Engineer: The binder covers a helix and neighboring loops on NrdH-redoxin, a redox protein from the archaeal TACK group. It is a nanobody, numbered sequentially along its chain.

Target: MERIKRKLRVYTTPKCIRCRQLKRWLKIKGFEFEELDLSNTEVQADLVMKDVYSTSSPILEVGKRFIMANEIFEGERLNEKVLQEALEASSR

Starting binder: QVQLQESGGGLVQAGGSLRLSCAAAGRTSGIVNVGWFRQAPGKEREFVGTMRLRRGSTYYADSVKGRFIISRDNAKNTVYLQMNSLKPEDTAVYYCAALVDSEDGDYYDDYWGQGTQVTVSS

This is the structural model for those sequences.
């Protein structure tokens, strides 16, 4: 399913296991997304402009909403309920 | 569309002060945040500070905290950067940027000025 109404961005760091888990889940569900490197100072500057000051990866941007790593994951597992709710709201 | 124009740059001795201005034109009612950034030759663009226009709250990079102050004049659609206790390492092109709510409300867009040169001599 290719229908996403709003852009998705995934902010990652190198060698990030949680980032790979999130990206895989998004790909399996059929979502397209832009990947941005949190270690890049230009990326950090853009996030600060949007009032995002955390650098804990991953971060998922859906429209105007930012979902932080501690919301994306519950322990070692993806919080699929949180992810599904955020993605369904953006597709309206 | 939002257009941003920086002014106020120049040459100043270390320990001195400068005040930069960022004048906004166009769809200014959509601006929600304004930020200051800088780029020295051969280096990446660096965050300096931001202001949320609704509440006036500010946030600064550690390297400038206590020395730089962001303020605004809503009547002139202008945001300022007061730079005090300037050091040679503050030498850079300074840019203002505006975060703007999109027309349909679904995204934020950002717009950048052309930059103004600040040179701090030792």

How do the two meet?

Analyst: The binder's framework residues F37 and F47 lie against the target helix carrying A45, V48 and M49, while its CDR loops reach the target's D51 and K64. All structures and effects here are computed predictions, not measurements.

Engineer: What does V34→A + D110→T do?

Analyst: Predicted affinity increases, and this design becomes the parent. In CDR3, D110 sits near the target's like-charged D46, whereas threonine packs against target M49. CDR1 position 34 only grazes M49 either way. Binder D109 also gains a salt bridge to target R9. Relief of repulsion is a plausible cause, though neither change is tested alone.

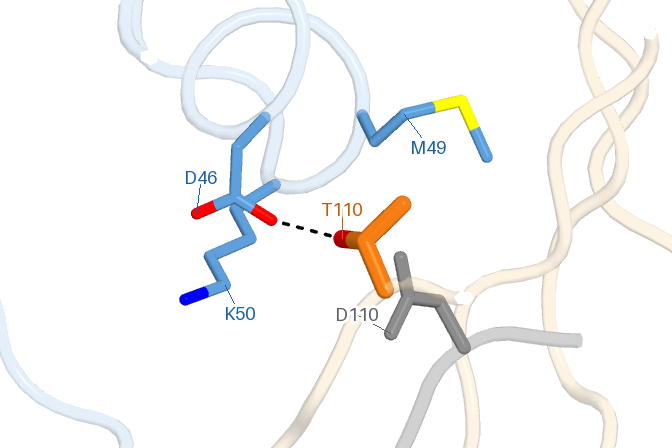
D110→T near target D46, M49 and K50, with the old side chain gray, the new one orange and target residues blue. Here and below, any dashes link polar atoms that lie close in one sampled model; the text follows the consensus of the predictions, so the two can differ.

Engineer: And R52→Y + Y108→A?

Analyst: That is a predicted loss, so the parent stays. Tyrosine cannot replace the salt bridge from CDR2's R52 to target D51. In CDR3, alanine gives up the ring's packing on target K64, though its backbone hydrogen-bonds to target K50. Either loss could matter.

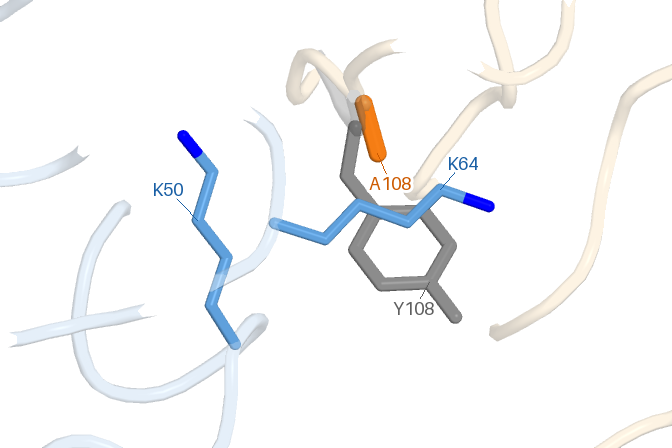
Y108→A beside target K50 and K64.

Engineer: What about R52→Y + D101→Q?

Analyst: It is expected to be a weaker binder than the parent. The R52 bridge to target D51 goes again, and CDR3's Q101 merely rests against target K64, where aspartate forms a salt bridge. Removing two charge pairs probably explains the drop.

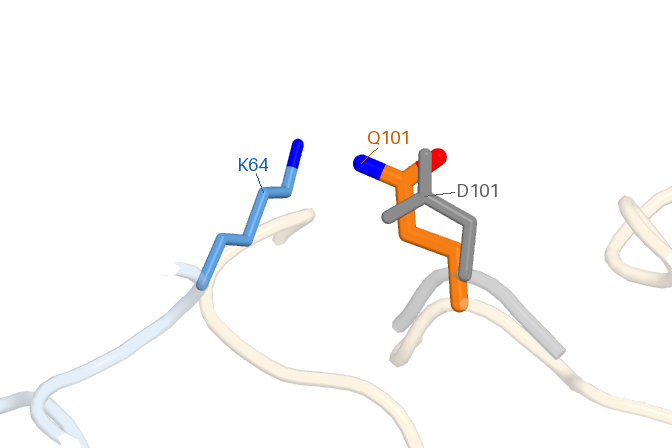
D101→Q beside target K64.

Engineer: How does A97→L + G105→T fare, both in CDR3?

Analyst: It is computed to be highly unfavorable, and no reliable binding arrangement emerges. In the parent, A97 packs on target M49 and the G105 backbone hydrogen-bonds to target K64. Larger residues might crowd either spot, but that is conjecture.

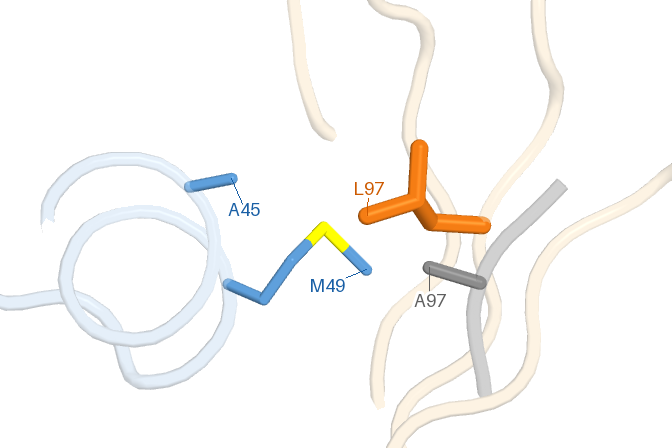
A97→L near target A45 and M49.

Engineer: What happens with Y108→F + D109→Y?

Analyst: The pair is predicted to be neutral and is not kept. Phenylalanine still lies against target K64 and adds K50, so the hydroxyl seems dispensable. Y109 loses the salt bridge to target R9, perhaps offset by new hydrogen bonds from binder N33 and T50 to target D51 and Y53, respectively.

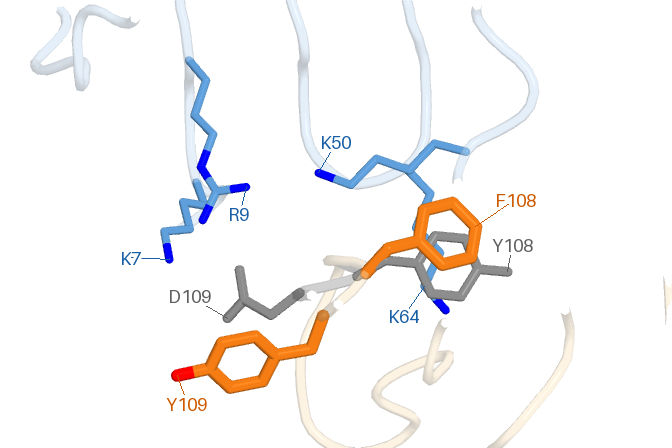
Y108→F + D109→Y among target K7, R9, K50 and K64.

Engineer: And L99→W, in CDR3?

Analyst: Predicted affinity decreases sharply, and the complex cannot be placed with confidence. Leucine nestles against target M49 and K50, in a space probably too small for tryptophan's double ring.

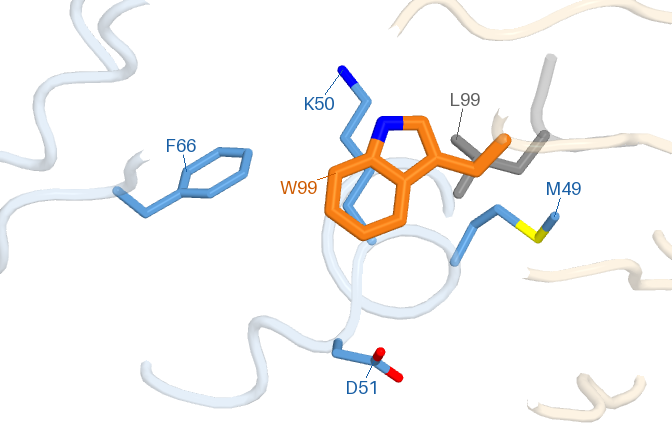
L99→W near target M49, K50, D51 and F66.

Engineer: What does N33→K do in CDR1?

Analyst: It gives a large predicted gain and becomes the parent. Lysine keeps asparagine's hydrogen bond to the target's M49 backbone, packs on M49 and adds a salt bridge to target D51. A long hydrocarbon chain with a positive tip seems well suited to a methionine next to an acid. Binder R45 also gains a backbone hydrogen bond to target T41.

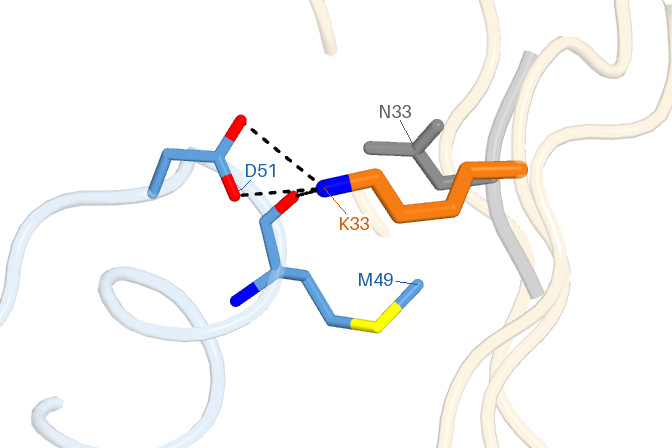
N33→K beside target M49 and D51.

Engineer: How about Y108→P?

Analyst: It is predicted to be strongly deleterious. The parent's Y108 packs on target K64 and makes a backbone hydrogen bond to target R9. Proline does neither and only brushes target K50. Binder G105 loses its bond to K64 too, suggesting that proline's constrained backbone distorts the loop.

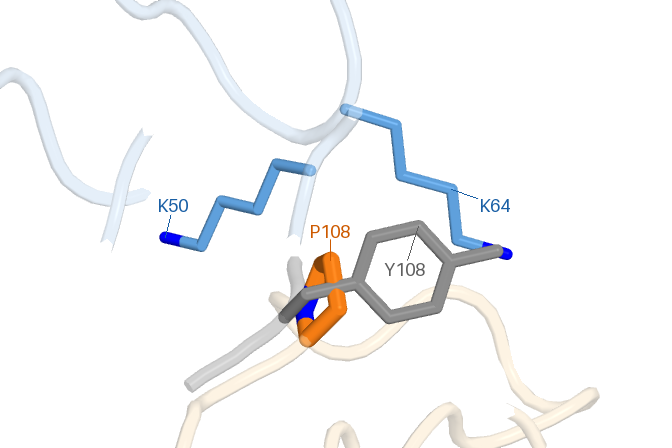
Y108→P near target K50 and K64.

Engineer: And A97→V + Y107→G?

Analyst: Predicted affinity is essentially unchanged, so the parent stands. Valine packs on target M49 as alanine does. Glycine gives up most of the CDR3 tyrosine's contact with target K7 and G63, and the G105 hydrogen bond disappears. Binder D106 and D109 now engage K7, which may compensate.

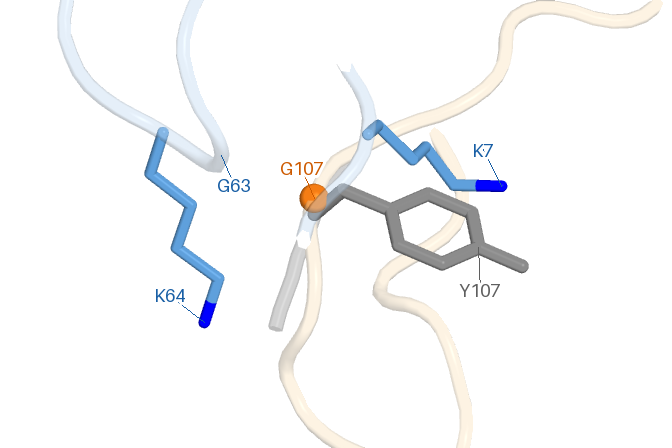
Y107→G near target K7, G63 and K64.

Engineer: What comes of K33→V + Y107→L?

Analyst: A large predicted loss. Valine still packs on target M49 but can make neither the hydrogen bond nor the salt bridge to target D51. Leucine retains target G63 and lets go of K7. Given lysine's earlier effect, its removal is the likelier cause, although this pair cannot separate the two.

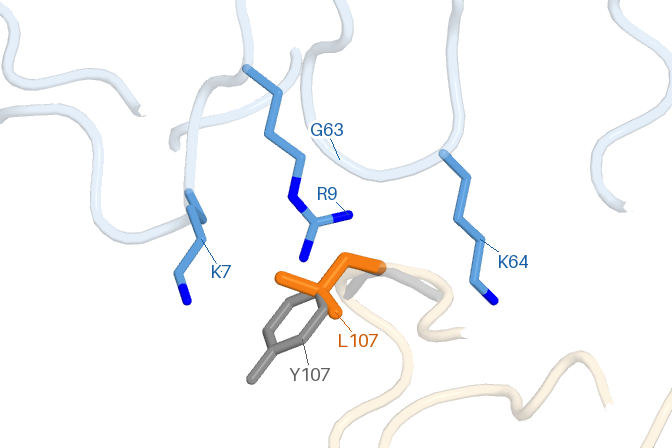
Y107→L near target K7, R9, G63 and K64.

Engineer: What about G105→S by itself?

Analyst: The change is computed to be unfavorable. The backbone hydrogen bond to target K64 vanishes and serine finds no lasting contact, though binder D106 gains a bridge to target R6. Glycine may permit a loop shape that other residues adopt poorly, which would also fit the threonine design.

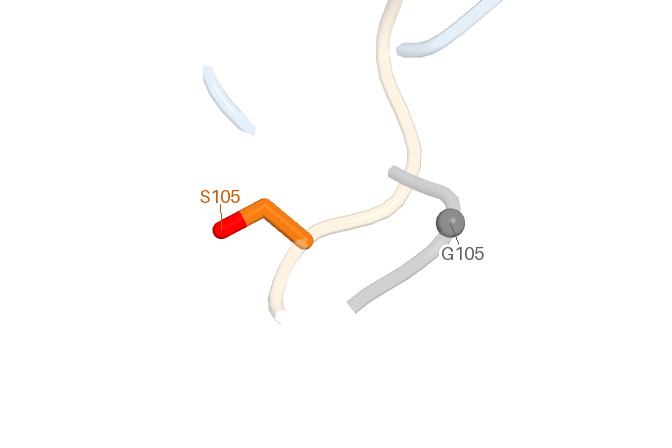
G105→S, with the old binder laid onto the new pose and no target residue close enough to draw.

Engineer: And G35→P + D104→N?

Analyst: This is expected to be a much weaker binder. CDR3 position 104 has no stable contact before or after. Proline at the end of CDR1 presses on target M49, while binder K33 and F37 lose their packing there. It may displace better contacts, despite gains by binder T110 and W112.

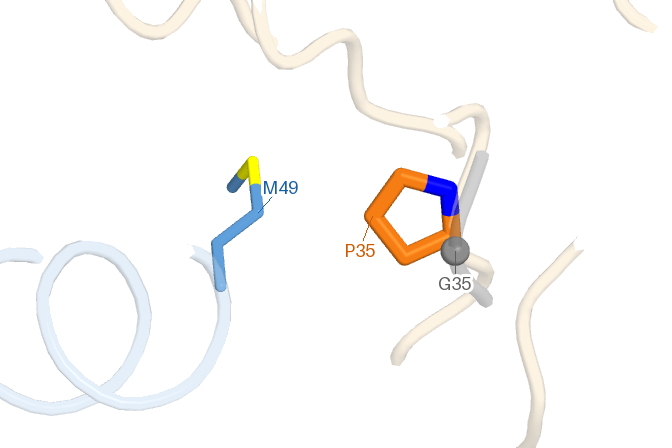
G35→P beside target M49.

Engineer: How does D101→Q + Y107→D turn out?

Analyst: Predicted affinity decreases steeply. Glutamine hardly reaches target K64, so that salt bridge is gone. D107 leaves target G63 for R6 and K7, hydrogen-bonding to the K7 backbone, apparently without making up the difference. Both designs with Q101 fall behind, but each carries another change.

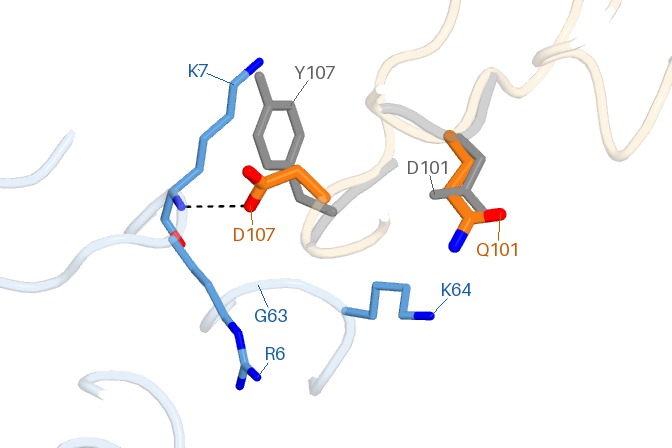
D101→Q + Y107→D among target R6, K7, G63 and K64.

Engineer: What does D109→F do?

Analyst: It is predicted to be severely deleterious. Phenylalanine forfeits the salt bridge to target R9 and only skims K50. Binder Y108 and R45 also lose their backbone hydrogen bonds to target R9 and T41. The tyrosine tolerated here earlier comes with another parent and new contacts elsewhere, so the cost seems to depend on context.

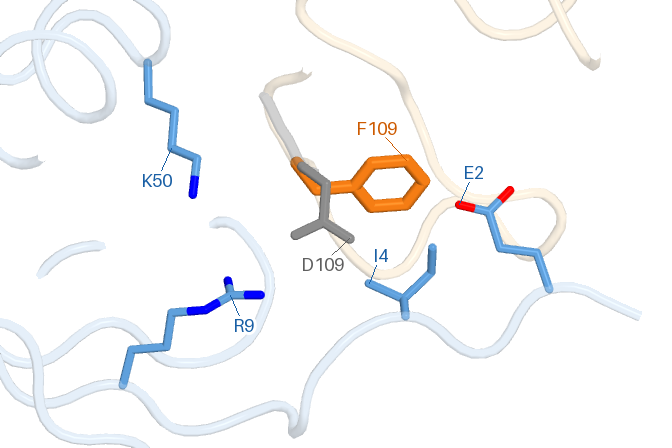
D109→F near target E2, I4, R9 and K50.

Engineer: And T50→A + D106→T?

Analyst: The pair is predicted to be beneficial and becomes the parent. In CDR2, alanine drops threonine's faint contact with target M49. In CDR3, position 106 stays peripheral, just brushing target G63 and K64. Binder Y59 gains a hydrogen bond to target D51, which may help, but the changed residues' own contacts don't explain the gain.

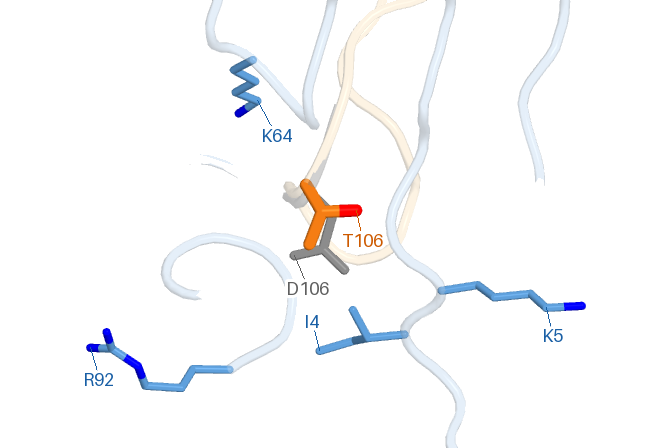
D106→T near target I4, K5, K64 and R92.

Engineer: What about T106→R?

Analyst: It is computed to be neutral and is not carried forward. Arginine extends toward target S90 and R92, but its contacts there and at G63 and K64 are only glancing, presumably too light to matter.

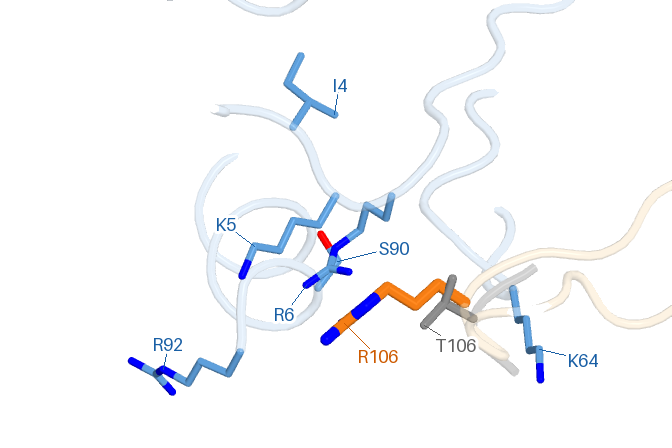
T106→R near target I4, K5, R6, K64, S90 and R92.

Engineer: Which design is best overall?

Analyst: The one carrying N33→K + V34→A + T50→A + D106→T + D110→T. Its interface is confidently modelled, and its predicted affinity is far above that of the start.

Final binder: QVQLQESGGGLVQAGGSLRLSCAAAGRTSGIVKAGWFRQAPGKEREFVGAMRLRRGSTYYADSVKGRFIISRDNAKNTVYLQMNSLKPEDTAVYYCAALVDSEDGTYYDTYWGQGTQVTVSS

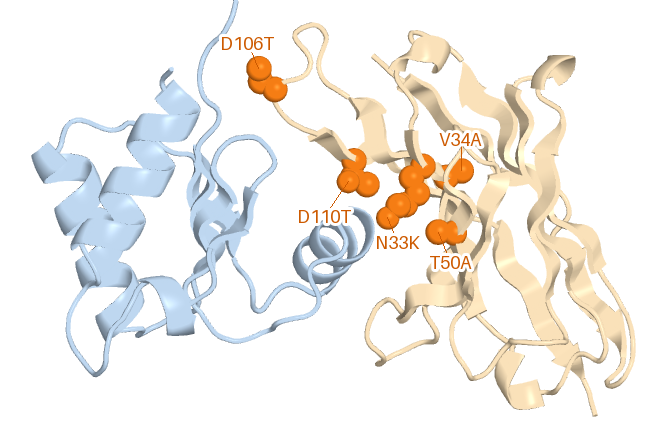
The final complex, with the target pale blue, the binder pale orange and side chains that differ from the start as orange spheres.

Engineer: So what does this target want from a binder?

Analyst: The predictions favor snug nonpolar packing on its helix, flanked by complementary charges. Binder F37, F47, A97, L99 and T110 cover the target's A45, V48 and M49. Target D51 suits positive partners, above all lysine at binder position 33, joined by R52 and a hydrogen bond from Y59. Target K64 and R9 pair with the binder's acidic D101 and D109. CDR3 does well with glycine at 105 and an aromatic ring at 108, while 106 is more permissive.

The predictions argue against tryptophan at 99, proline at 108, and breaking those charge pairs without compensation. From paired changes only, they also caution against leucine at 97, proline at 35 and an acid at 110, beside the target's D46.